Interviewer: The target is an ABM domain-containing protein from Gammaproteobacteria: MSNKAVTHIGTLYAKPEHVDNLIQSFEGLKQAAGYISHECFRDLEDSNKLTLVEQWESKRDHENFVNAFSEEVMEQWLGMLSQEGEDSYYEKL

The starting nanobody, numbered sequentially like the target, is: EVQLVESGGGLVQPGGSLRLSCAASGFRLILRGMSWVRQAPGKGLEWVSYISAGFDRTNYADSVKGRFTISRDNSKNTLYLQMNSLRAEDTASYYCARSILFSSDFDVWGQGTLVTVSS

Designer: All structures and binding effects here are computed from models, not measured.

Interviewer: Does p.Leu31Ala + p.Tyr50His + p.Phe102Leu leave the binder's affinity intact?

Designer: No, predicted affinity drops sharply, and no reliable pose emerges. Leu31 in CDR1 lay against target Glu71 and Glu75, Tyr50 in CDR2 hydrogen-bonded to target Glu84, and Phe102 in CDR3 nestled among target residues including His8, Val66 and Trp77. Smaller side chains may leave gaps.

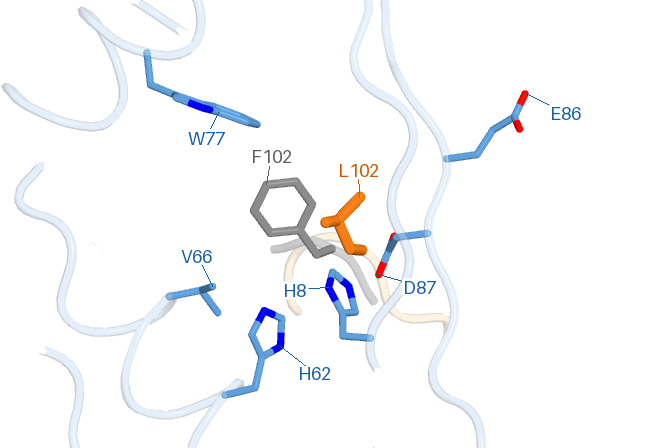
Close-up of p.Phe102Leu (old side chain gray, new orange), with target residues including His8 and Trp77 in blue. Each close-up shows one of several predicted models, with close polar atoms joined by dashes; the text follows the consensus of the predictions, so the two can differ.

Interviewer: Does p.Tyr50Phe alone make the association less stable?

Designer: No, the modelled association becomes more stable. Without its hydroxyl, position 50 lets go of target Glu84, but binder Ser52 hydrogen-bonds there instead, and binder Leu101's backbone bonds to target Asn67. Those bonds may more than compensate. This becomes the baseline.

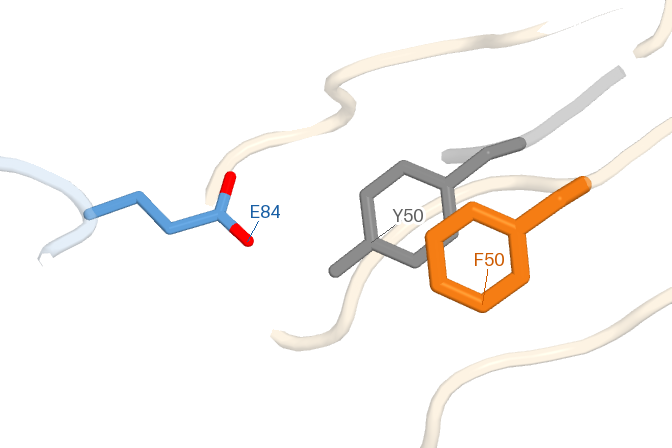
Close-up of p.Tyr50Phe with target Glu84.

Interviewer: Does p.Leu31Lys + p.Ser52Ala + p.Phe102Trp bind more tightly than that baseline?

Designer: No, far less tightly, by prediction, with no dependable pose. Alanine cannot make Ser52's bond to target Glu84, and tryptophan may crowd Phe102's site. Lysine might suit the target glutamates beside position 31, but its effect is inseparable.

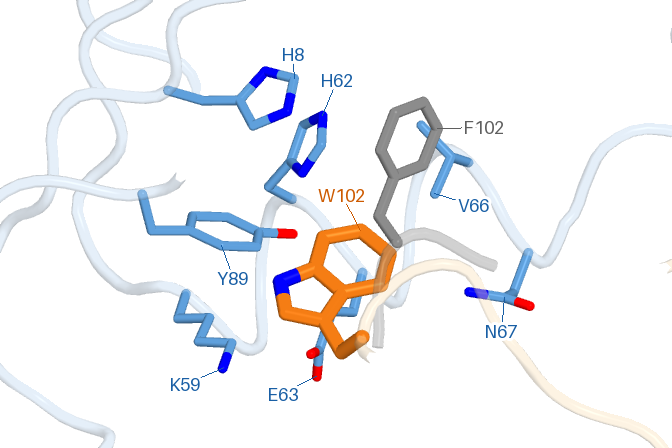
Close-up of p.Phe102Trp with target His8, His62 and Val66.

Interviewer: Which binds more tightly, p.Leu31Lys + p.Ser52Tyr + p.Ser103Arg or the baseline?

Designer: The baseline, by a wide computed margin. The variant finds no clear placement. It replaces the serine bonded to target Glu84 and adds two positive charges, one where CDR3 grazes target Glu63. Complementing the target's acids evidently isn't enough.

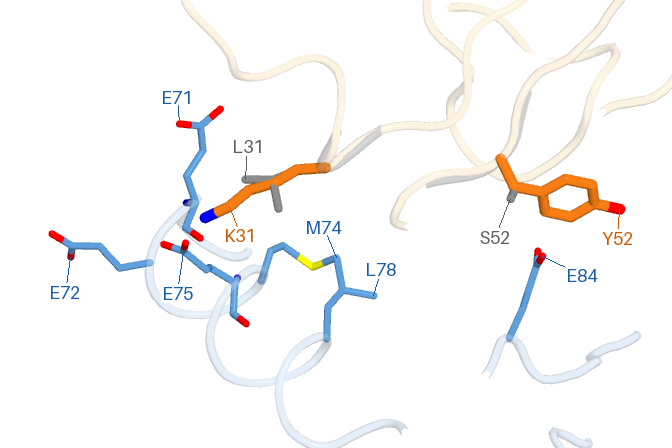
Close-up of p.Leu31Lys + p.Ser52Tyr with target Glu71, Glu75 and Glu84.

Interviewer: With p.Phe55Tyr + p.Phe102Ile, would the binder hold on more firmly?

Designer: No, much less firmly in the model, which cannot settle on a pose. Phe55 in CDR2 covered target Leu81, Gln83 and Glu84. Its added hydroxyl, or the lost ring at 102, could be responsible.

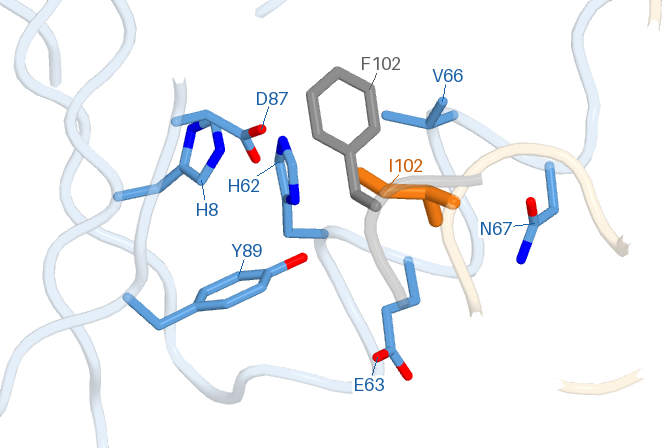
Close-up of p.Phe102Ile with target His8, His62 and Val66.

Interviewer: Assume p.Arg28Phe is introduced. Is binding predicted to drop?

Designer: Yes, steeply, leaving no trustworthy pose. Arg28 in CDR1 rested on target Glu71, bonded to it through the backbone, and formed a salt bridge with target Glu75. A neutral ring cannot supply that bridge.

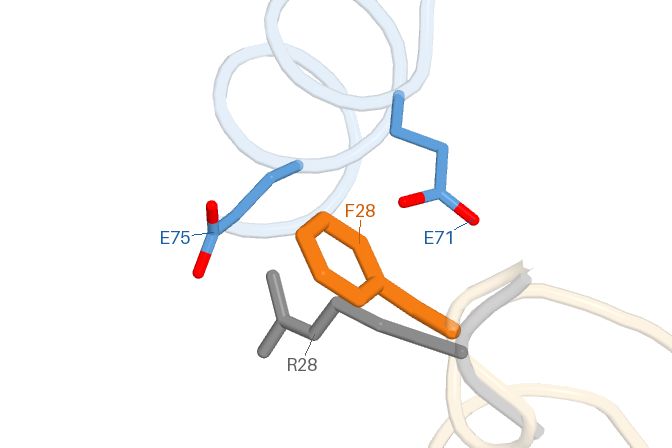
Close-up of p.Arg28Phe with target Glu71 and Glu75.

Interviewer: Does p.Arg28Met preserve affinity?

Designer: No, computed affinity collapses, and the pose is again uncertain. Methionine is long and flexible like arginine but uncharged, suggesting that this acidic patch needs the positive group.

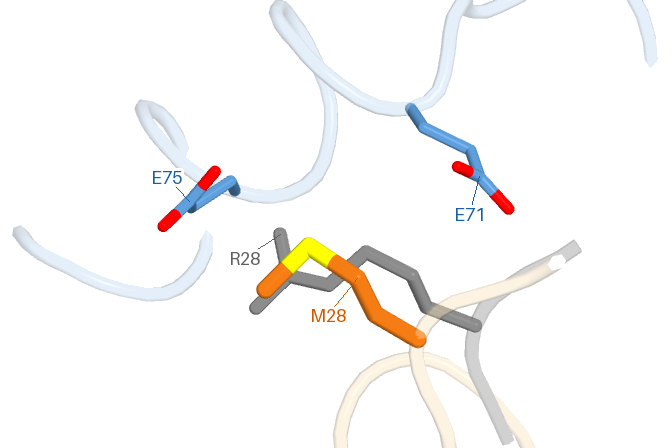
Close-up of p.Arg28Met with target Glu71 and Glu75.

Interviewer: Does p.Arg32Lys + p.Ile100Tyr + p.Ser103Pro destabilize the association?

Designer: Yes, the predicted association is far less stable, without a credible pose. The original residues only brushed target Asn67 or Glu63, so lost contacts explain little. Proline might distort CDR3.

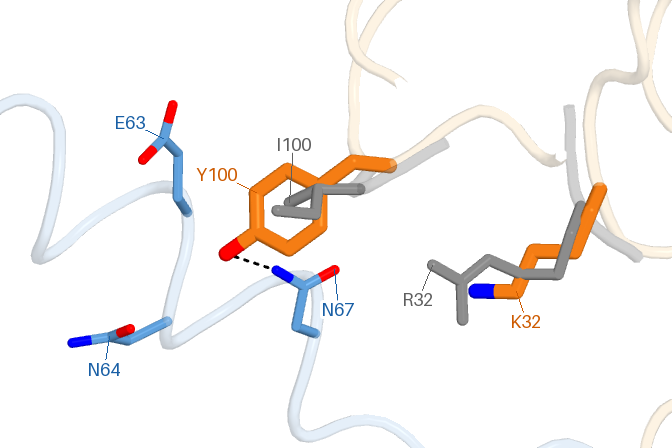
Close-up of p.Ile100Tyr + p.Arg32Lys with target Glu63, Asn64 and Asn67.

Interviewer: Does p.Arg28Asp + p.Phe55Leu bind more tightly than the baseline?

Designer: No, it is expected to bind far less tightly, and its placement is unresolved. Aspartate would face like charges at target Glu71 and Glu75, while leucine removes the ring beside target Leu81.

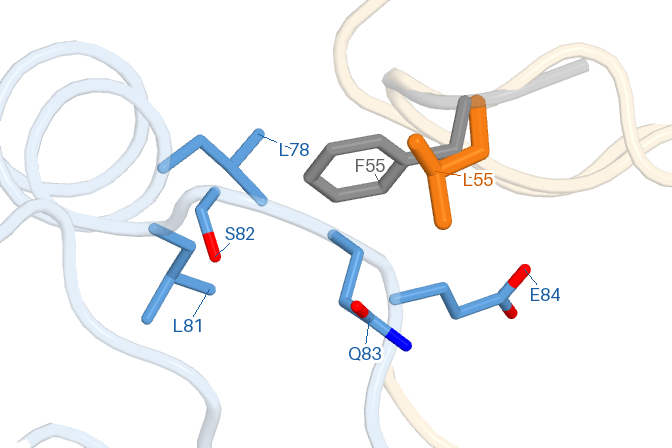
Close-up of p.Phe55Leu with target Leu78 and Leu81 through Glu84.

Interviewer: Between p.Ser52Lys and the baseline, which binds more tightly?

Designer: The baseline, by far, in the prediction. No convincing pose remains. Lysine could in principle pair with target Glu84, but it probably fits poorly where little serine made its hydrogen bond.

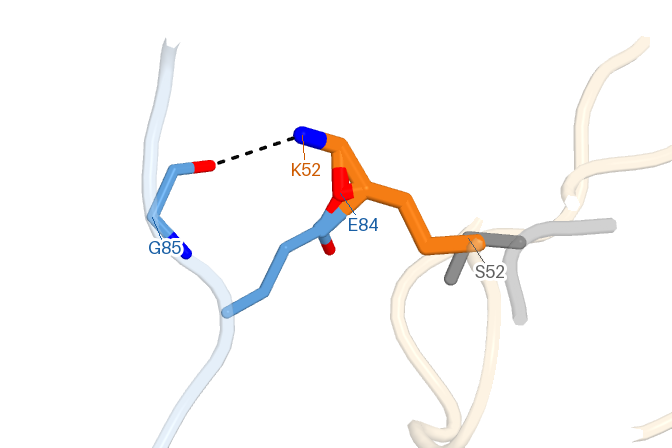
Close-up of p.Ser52Lys with target Glu84 and Gly85.

Interviewer: Would p.Gly54Val + p.Ser104Lys give a firmer hold?

Designer: Yes, a much firmer predicted hold. Neither position had a consistent contact. Now Val54 in CDR2 meets target Leu78, a hydrophobic match, while Lys104 in CDR3 still lacks a steady partner. The pose shifts: binder Arg32 hydrogen-bonds to target Asn67, and binder Leu101 leaves target Val66 and Asn67. Neither mutation can take sole credit, and both enter the baseline.

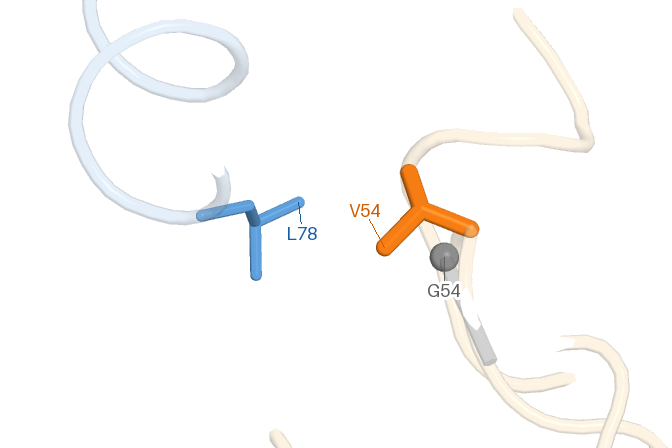
Close-up of p.Gly54Val with target Leu78.

Interviewer: Suppose p.Leu31Tyr + p.Arg32Asn + p.Phe102Tyr comes next. Is binding predicted to drop?

Designer: Yes, heavily, with no reliable pose. Asparagine may be too short for Arg32's bond to target Asn67. Phe102 now sits against target Leu12, Trp77 and Leu81, where a hydroxyl may be unwelcome, and tyrosine adds bulk at 31.

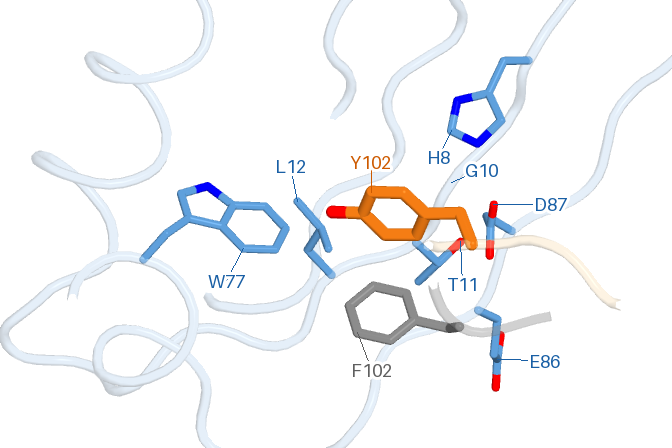
Close-up of p.Phe102Tyr with target Leu12, Trp77 and Asp87.

Interviewer: Does p.Arg57Asp + p.Asp105Asn leave affinity intact?

Designer: Yes, predicted affinity is about the same, and the baseline stays. Position 57 in CDR2 only skims target Glu84 either way. Position 105 in CDR3 loses its salt bridge to target Lys59 but still touches target Tyr89, so the bridge seems dispensable.

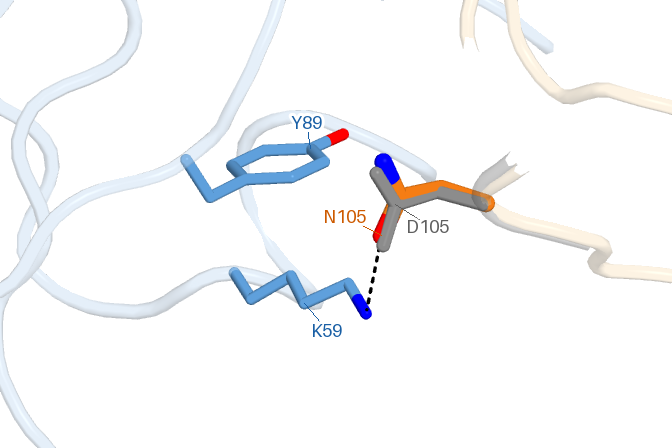
Close-up of p.Asp105Asn with target Lys59 and Tyr89.

Interviewer: Does p.Phe55Leu + p.Arg57Gln + p.Leu101Thr make the association less stable?

Designer: Yes, much less stable in the model, with no settled pose. Phe55 lined target Leu81 through Glu84, Leu101 touched target Asp87, and Arg57 was peripheral. Reduced packing is a plausible cause.

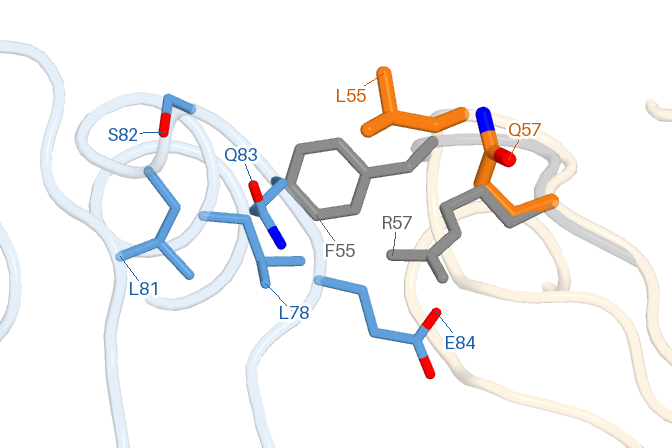
Close-up of p.Phe55Leu + p.Arg57Gln with target Leu81 through Glu84.

Interviewer: Does p.Ile30Ser + p.Phe55Asn + p.Asp105Tyr bind more tightly than the baseline?

Designer: Yes, more tightly, as computed, and all three are carried forward. Tyr105 trades the bridge to target Lys59 for packing on target Ser88 and Tyr89, plus a hydrogen bond to Tyr89's backbone. Asn55 makes only glancing contact, but binder Val54 moves onto target Leu81 and Gln83, and binder Ala53 takes over target Leu78. Position 30 stays off the interface. The new packing may outweigh the lost ring.

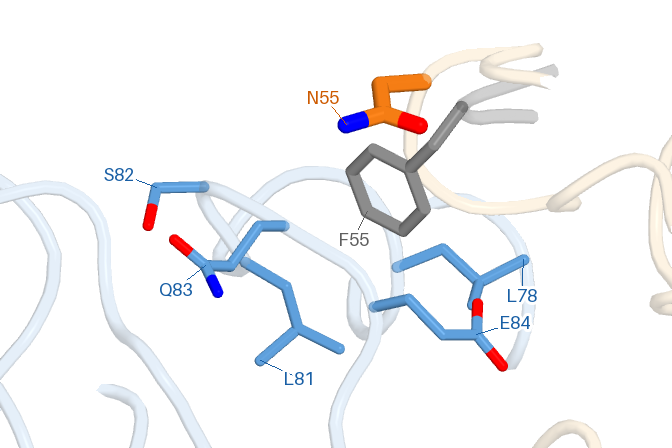
Close-up of p.Phe55Asn with target Leu78 and Leu81 through Glu84.

Interviewer: Which binds more tightly, p.Lys104Trp or this baseline?

Designer: The baseline, by a large predicted margin. In it, Lys104 hydrogen-bonds to target Ser88, whereas tryptophan finds no lasting contact. Binder Ser103 and Tyr105 also lose their bonds to target Glu84 and Tyr89, so lysine may steady this stretch of CDR3.

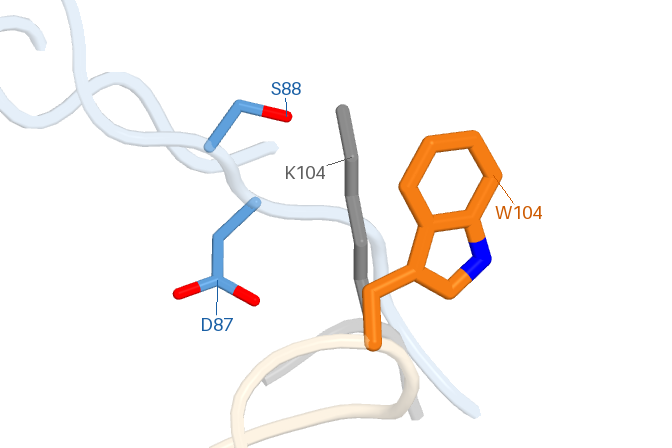
Close-up of p.Lys104Trp with target Asp87 and Ser88.

Interviewer: With p.Ser52Tyr + p.Leu101Phe, would the binder hold on more firmly?

Designer: No, less firmly, the model suggests. Phe101 extends beyond target Trp77 to His8, Val66 and Asp87. However, Tyr52 touches target Glu84 without serine's hydrogen bond, and binder Phe50 and Phe102 lose packing. New bonds from the CDR2 backbone to Glu84 apparently don't compensate.

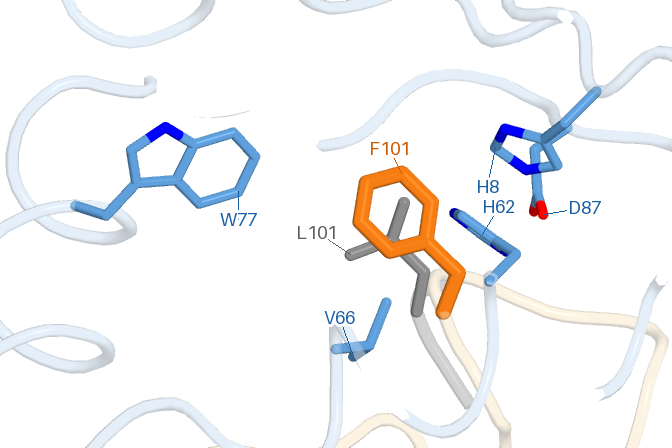
Close-up of p.Leu101Phe with target His8, Val66, Trp77 and Asp87.

Interviewer: Assume p.Asp107Glu. Is binding predicted to drop?

Designer: Yes, sharply. This CDR3 position keeps its hydrogen bond to target Asn67, but the longer side chain brings its charge near target Glu63, probably causing repulsion. Binder Phe102 also slips off target Leu81.

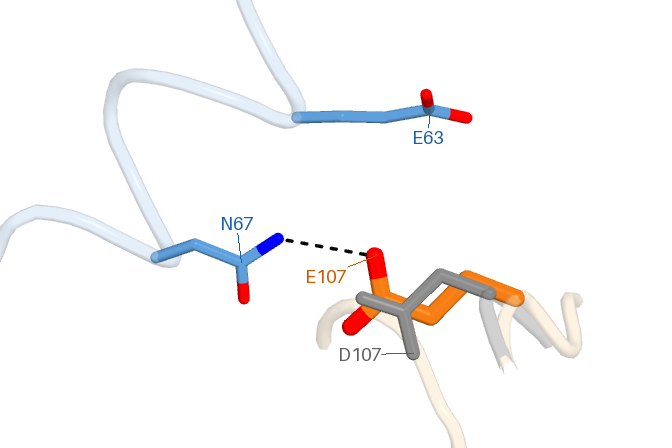
Close-up of p.Asp107Glu with target Glu63 and Asn67.

Interviewer: Does p.Phe27Asn + p.Phe50Lys leave affinity intact?

Designer: No, predicted affinity drops. Position 27 in CDR1 hardly reaches target Glu71 either way. Phe50 now rests on target Glu84, and lysine forms a salt bridge there instead, but binder Ser103 and Lys104 lose their bonds to target Glu84 and Ser88. That trade may be unfavorable.

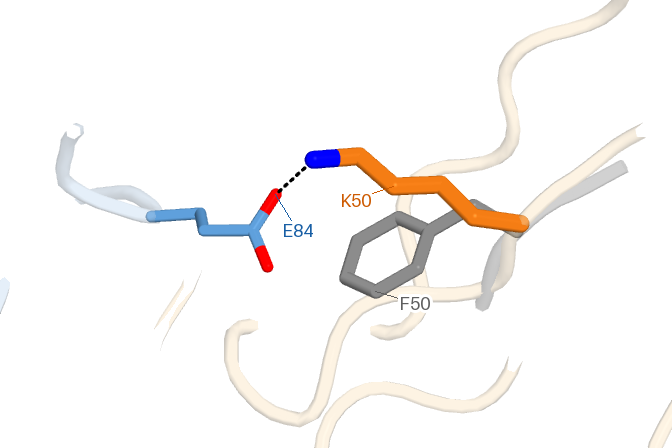
Close-up of p.Phe50Lys with target Glu84.

Interviewer: Which design comes out best overall?

Designer: The one carrying p.Ile30Ser + p.Tyr50Phe + p.Gly54Val + p.Phe55Asn + p.Ser104Lys + p.Asp105Tyr, predicted to bind far better than the start, with a well-defined interface: EVQLVESGGGLVQPGGSLRLSCAASGFRLSLRGMSWVRQAPGKGLEWVSFISAVNDRTNYADSVKGRFTISRDNSKNTLYLQMNSLRAEDTASYYCARSILFSKYFDVWGQGTLVTVSS

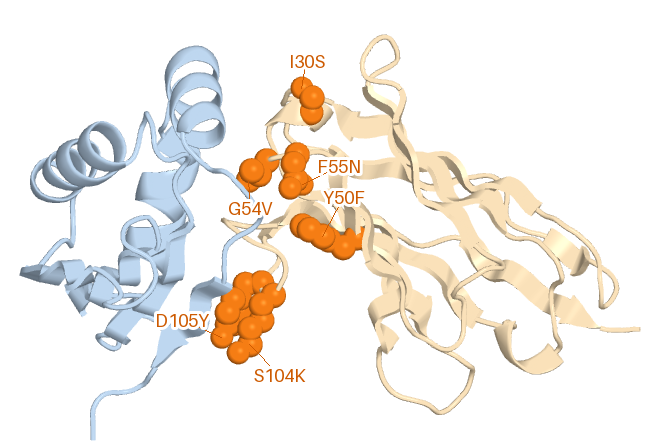
The final complex, with the target pale blue, the binder pale orange and the changed side chains as orange spheres.

Interviewer: What does this target want from a binder?

Designer: Along its helices, the predictions favor Arg28 against target Glu71 and Glu75, Leu31 packed alongside, and Arg32, Arg98 and Asp107 hydrogen-bonding to target Asn67. Around target Leu78 through Glu84, they favor Phe50, a small hydrogen-bonding Ser52, and compact hydrophobic Ala53 and Val54. In CDR3, they favor Leu101 on target Trp77, Phe102 against target Leu12 and Leu81, Lys104 bonding to target Ser88, and Tyr105 on target Tyr89. Several preferences, including Phe102, rest only on combined mutations or modelled contacts.

They disfavor losing the positive charge at binder position 28, long or bulky side chains at 52, tryptophan at 104, and an acid reaching toward target Glu63. Although the target surface is acidic, an extra salt bridge seems a poor bargain when it disturbs neighboring hydrogen bonds.